# Single swaps in a minibinder against a HIT domain protein

The binder covered a surface made of a short, largely hydrophobic helix near the target's N-terminus and several neighbouring loops that mixed polar and nonpolar side chains. The target was a HIT domain-containing protein from the Patescibacteria group, and the binder was a three-helix minibinder of 67 residues. None of these binders was made or assayed; all structures and binding effects were computed.

Target sequence: MENCIFCKIVKNQVHSLRVYEDEETIAFMELSPSAPGHVMVISKKHGKSIFDYEGKDLGVLMDTVSKVAKKQEKALNSDSITIGINHLEKKGVPHLHIHLIPRWENDKGGIIQSIVKNIPRQSREEIAEKIKKA

Starting binder: SLEEEEAELRAQFEALRELFRSQMEKMSGMNPEERRDAMSSSEFQMILLALMEVQQRMAEFRRRMAQ

At the outset, the binder's first helix lay along the target from Asn3 to His15. Its third helix met the target's Ile5, Phe6 and Leu31, and the junction of its second and third helices rested against the target loop from Lys91 to Pro94. Each mutant carried one swap and was compared with the parent sequence, meaning the best design up to that point.

Mutant 1. S41E put a glutamate in the loop between the binder's second and third helices, where Ser41 had rested against the target's Lys91. Under this swap, predicted binding to the target was worse, and the parent sequence was kept. Glu41 still touched the lysine but formed no salt bridge, and the binder's Glu43 lost its backbone hydrogen bond to that residue. The larger side chain may have disturbed the fit between the two backbones.

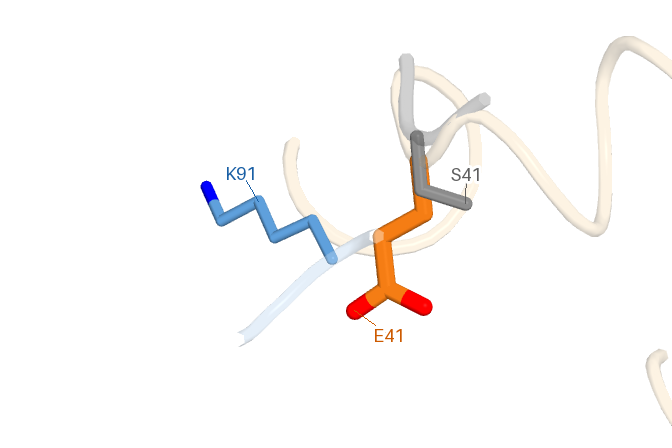
S41E beside the target's Lys91, with the old side chain in gray, the new one in orange and the target in blue. Throughout, dashed lines are the polar contacts of just the one model drawn; only those that persist from model to model count as bonds in the text.

Mutant 2. R21Q removed a positive charge from the first helix, where Arg21 had no lasting contact with the target. No effect on affinity was expected, and the swap was dropped. Gln21 made no lasting contact either, which probably explained the indifference.

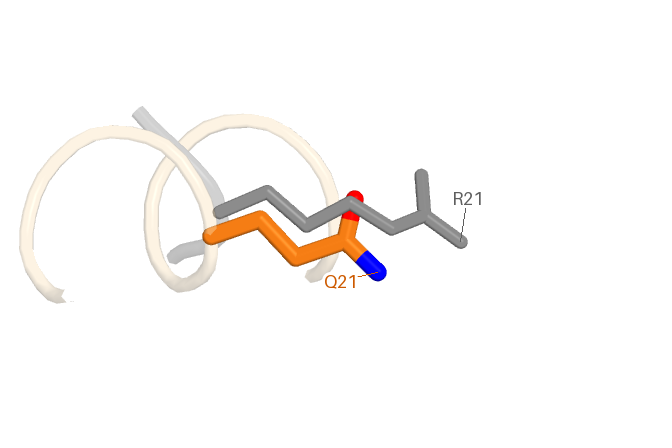
R21Q, with no target residue near enough to be drawn.

Mutant 3. L49W enlarged Leu49, a third-helix residue that lay against the target's Leu31. When introduced into this binder, it was predicted to impair binding and was discarded. Trp49 lost the contact with that leucine and only grazed the target's Ser32. The broad, rigid indole apparently could not settle where the branched side chain had fitted.

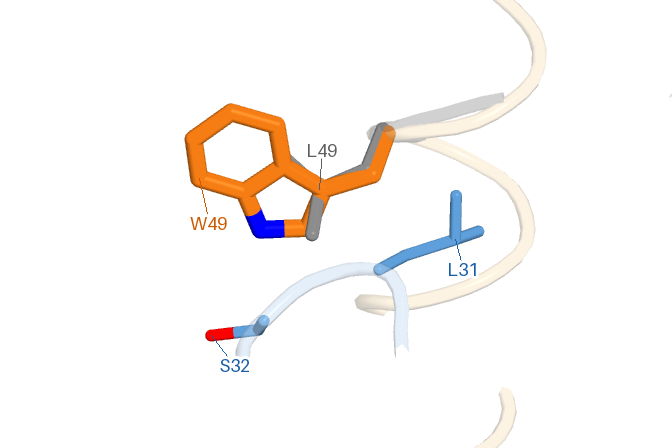
L49W with the target's Leu31 and Ser32.

Mutant 4. L16W placed a tryptophan in the first helix, where Leu16 had touched the target's Val14. Modelled binding was worse under this swap, so the leucine stayed. Trp16 reached the target's Ile5 as well as Val14. The binder's Gln12 and Ile47 also gained contacts, while its Arg57 came away from the target's His15. The bulky ring may have shifted how the helices sat, but the contacts alone did not explain the decline.

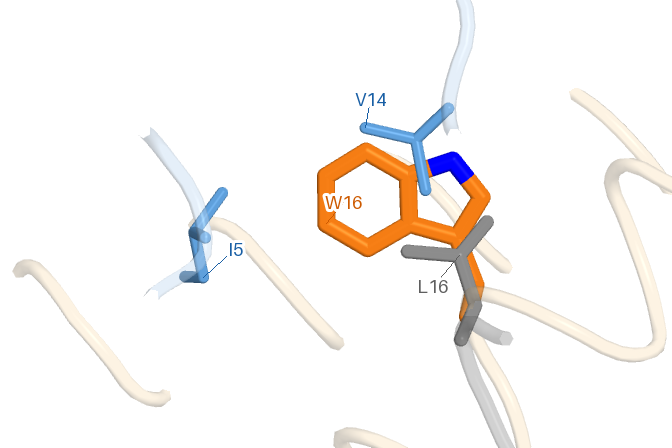
L16W with the target's Ile5 and Val14.

Mutant 5. S22E replaced Ser22, a first-helix residue hydrogen-bonded to the target's Asn3. The expected effect on affinity was negligible, and the parent sequence stood. Glu22 bonded to the same asparagine, although the binder's Leu19 lost touch with it. Either polar side chain seemed able to serve as its partner.

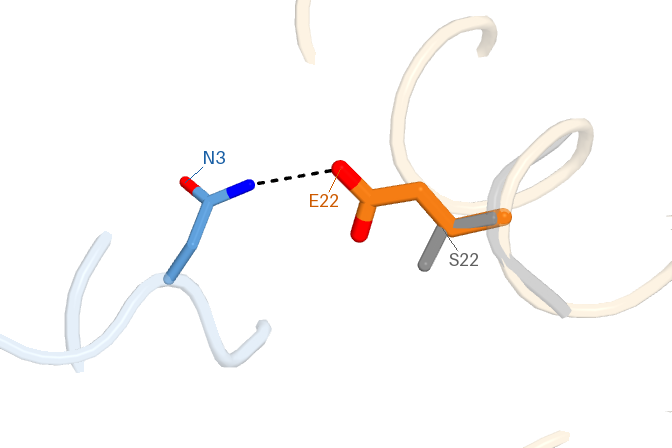
S22E with the target's Asn3.

Mutant 6. S42Y changed the start of the third helix, where Ser42 had hydrogen-bonded to the backbone of the target's Lys91 through both its main chain and its side chain. In this binder it had essentially no predicted effect and was not adopted. Tyr42 kept the main-chain bond, hydrogen-bonded to the target's Glu30, and lay against that residue, Gly92 and Val93. Those gains were perhaps cancelled by the loss of the serine's side-chain bond and of contacts from the binder's Met46 to the target's Ile5 and Val93.

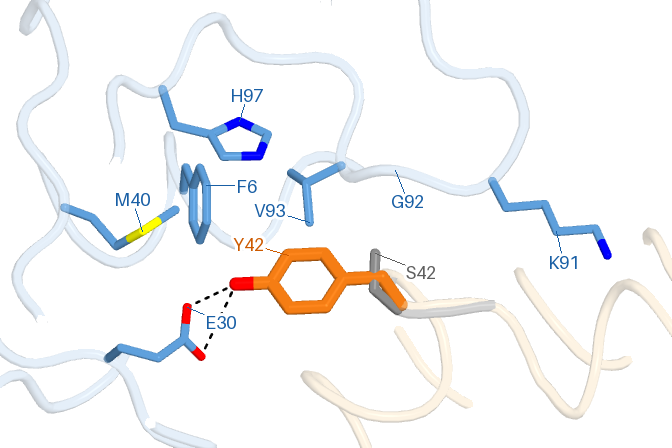
S42Y among target residues including Glu30, Lys91, Gly92 and Val93.

Mutant 7. M46F put an aromatic ring in the third helix, where Met46 had touched the target's Ile5, Phe6, Leu31 and Val93. Under this swap, predicted binding was better, and the mutant became the parent sequence. Phe46 gave up the target's Val93 but kept the other partners, adding Ile9 on the target's helix and Met40 on one of its strands. The ring probably filled this hydrophobic hollow more completely than methionine, with less flexibility to lose on binding.

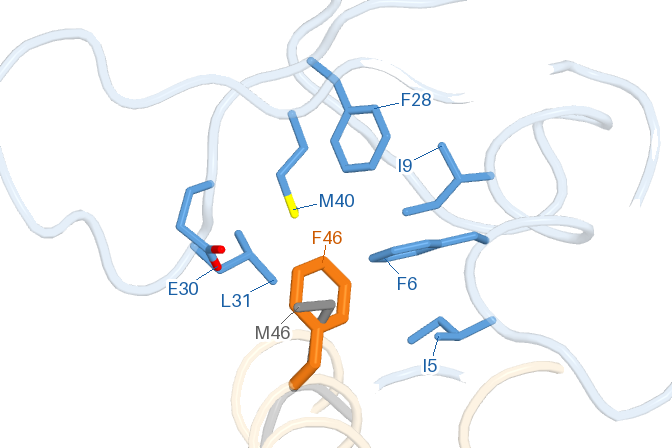
M46F among target residues including Ile5, Phe6, Ile9, Leu31 and Met40.

Mutant 8. E8N shortened and neutralized Glu8, which had only brushed the target's Asn12 from the first helix. No effect on affinity was expected, and the glutamate remained. Asn8 had no persistent partner, while the binder's Gln12 gained a hydrogen bond to the backbone of the target's His15. The swapped position seemed too peripheral to matter much.

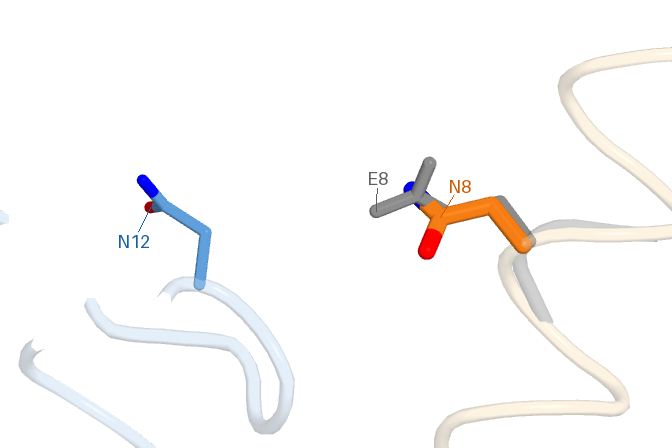
E8N with the target's Asn12.

Mutant 9. Q12M substituted a nonpolar side chain for Gln12, which lay in the first helix against the target's Val14 and His15. When introduced, it impaired computed binding and was set aside. Met12 touched the same residues, and the binder's Arg57 gained a hydrogen bond to the target's His15, so the contacts offered no clear cause. An amide may simply have suited this partly polar loop better than a thioether.

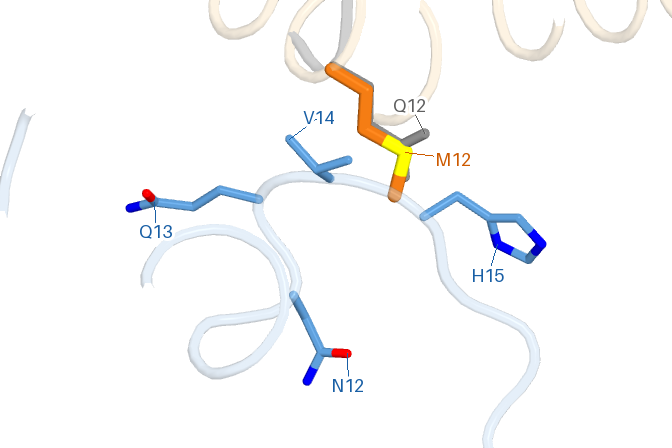
Q12M with the target's Asn12, Gln13, Val14 and His15.

Mutant 10. E18S removed the first-helix carboxylate of Glu18, which had sat near the like charge of the target's Glu2. Predicted binding was unaffected under this swap, which was not retained. Ser18 made no sustained contact with the target. Any repulsion between the glutamates had probably been weak, as is common for charges screened by water.

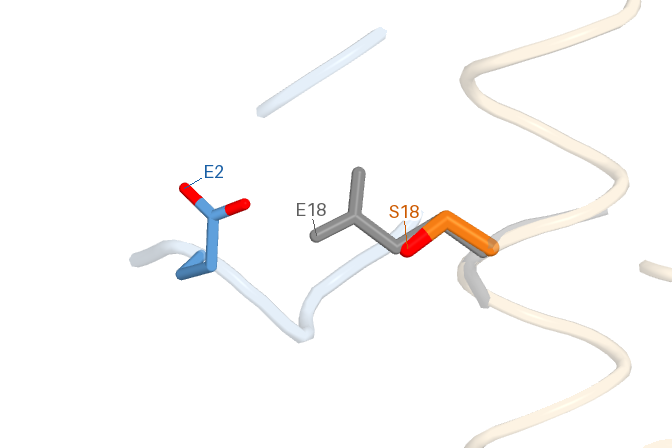
E18S with the target's Glu2.

Mutant 11. D37E lengthened Asp37, a second-helix residue that leaned on the target's Lys91 and formed a salt bridge with it. Little or no effect on affinity was expected, leaving the parent sequence in place. Glu37 lost the salt bridge and barely reached the lysine. That suggested the ion pair had contributed little net stability.

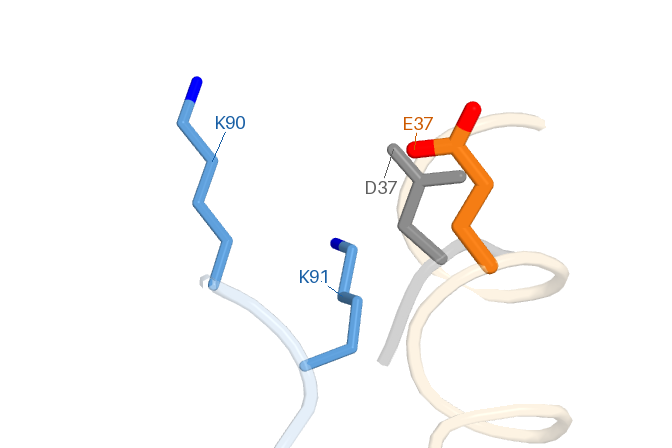
D37E with the target's Lys90 and Lys91.

Mutant 12. S40D added a negative charge at the end of the second helix, where Ser40 had grazed the target's Lys91. Introducing it had no appreciable effect on modelled binding, and it was not carried forward. Asp40 found no stable partner despite the nearby positive charge, presumably because it was poorly placed to pair with the lysine.

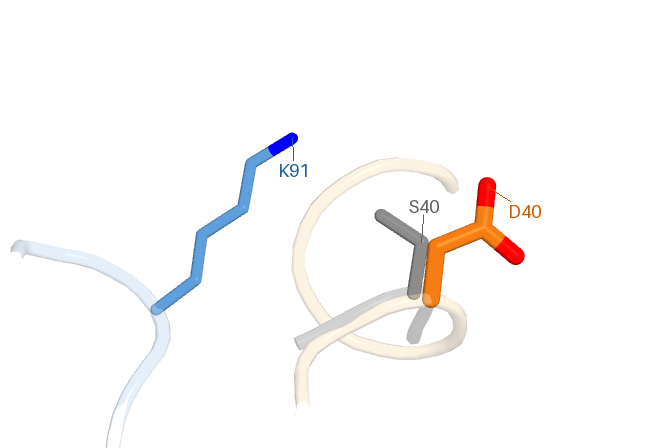
S40D with the target's Lys91.

Mutant 13. S41F set an aromatic ring in the binder's loop, in place of the serine that touched the target's Lys91. Under this swap, binding was predicted to be worse, and the parent sequence was kept. Phe41 still met the lysine, but the binder's Asp37 no longer nestled against it. Since glutamate had also fared poorly here, bulk seemed a likelier cause than charge.

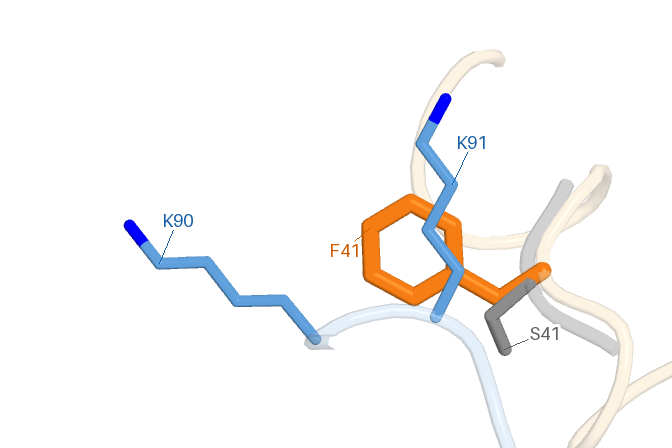
S41F with the target's Lys90 and Lys91.

Mutant 14. S41G removed the side chain from the same loop serine that touched the target's Lys91. The predicted effect on affinity was beneficial, and this mutant, which also carried M46F, became the parent sequence. Gly41 only skimmed the lysine, which now lay against the binder's Ala38 and lost its contact and salt bridge with the binder's Asp37. The binder's Ser42 traded its side-chain bond to the lysine's backbone for a hydrogen bond to the target's Glu89. Glycine's small size and backbone freedom probably let the two loops settle together more comfortably.

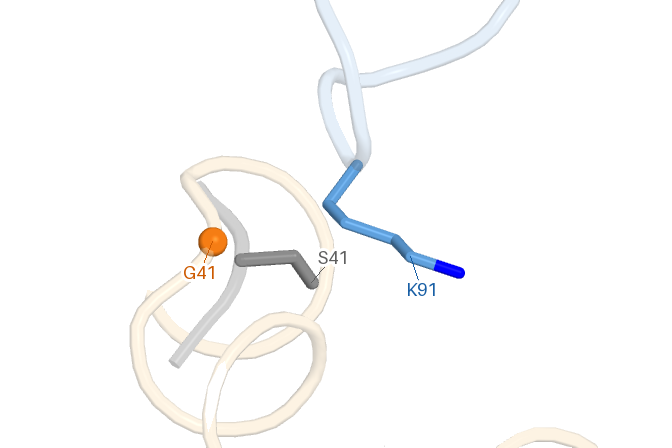
S41G with the target's Lys91.

Mutant 15. A38F enlarged Ala38, the second-helix residue now resting on the target's Lys91. When introduced into this binder, it left predicted binding about the same and was dropped. Phe38 made only glancing contact with the lysine. The binder's Asp37 regained its salt bridge, while its Glu43 lost touch with the target's Pro94. These small rearrangements may have balanced out.

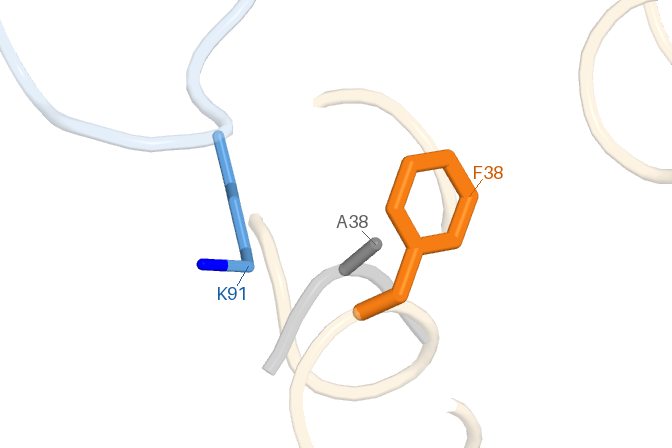
A38F with the target's Lys91.

Mutant 16. S22N gave an amide to the first helix at Ser22, which in this parent sequence only brushed the target's Asn3. Under the swap, computed binding was unaffected, so the serine stayed. Asn22 formed a hydrogen bond to the target's Asn3. As with glutamate here, that bond was probably worth little more than the bonds to water it replaced.

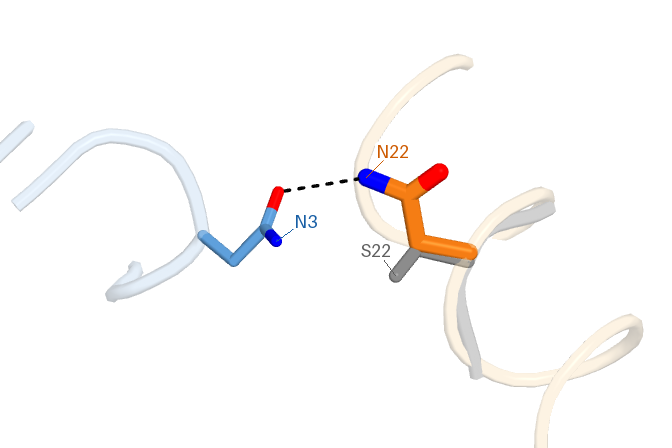
S22N with the target's Asn3.

Mutant 17. G41D put a short acidic side chain on Gly41, the loop residue lightly touching the target's Lys91. The expected effect on affinity was detrimental, and glycine was retained. Asp41 lay against the lysine and hydrogen-bonded to the backbone of the target's Gly92, and the binder's Asp37 recovered its salt bridge. However, the binder's Ala38 left the lysine, and its Ser42 lost both the bond to the target's Glu89 and the backbone pairing with Lys91. A side chain here again appeared to interfere with the fit of its neighbours.

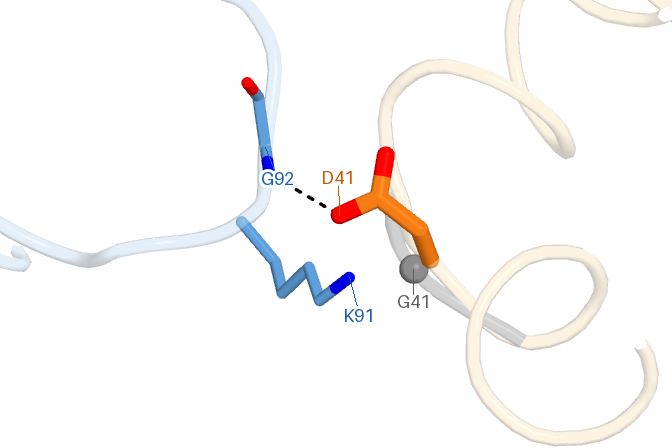
G41D with the target's Lys91 and Gly92.

The best design overall was mutant 14, which combined M46F and S41G. It was predicted to bind far better than the starting binder, and its interface was modelled with confidence.

Final binder: SLEEEEAELRAQFEALRELFRSQMEKMSGMNPEERRDAMSGSEFQFILLALMEVQQRMAEFRRRMAQ

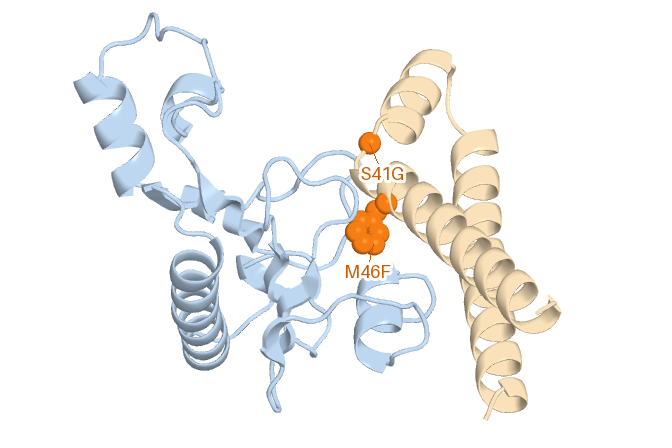
The whole final complex, with the target in pale blue, the binder in pale orange and the changes from the start as orange spheres.

The predictions favored a binder that filled the target's hydrophobic hollow and fitted closely against its Lys91 loop. For the hollow, lined by the target's Ile5, Phe6, Ile9, Leu31 and Met40, they preferred phenylalanine to methionine at binder position 46, with the binder's Leu19, Ile47 and Leu49 around it. At the loop they preferred glycine at binder position 41, next to Ser42 and Glu43, whose backbones paired with that of the target's Lys91. Along the target's Val14 and His15, the interface rested on the binder's Leu16, Arg57 and polar Gln12.

The predictions disfavored tryptophan in place of the binder's Leu16 or Leu49, methionine at position 12, and acidic or bulky side chains at position 41. They were largely indifferent to the swaps tried at binder positions 8, 18, 21, 22, 37, 38, 40 and 42, even when a hydrogen bond or salt bridge came or went. On this surface, side-chain shape and backbone fit appeared to count for more than added polar contacts.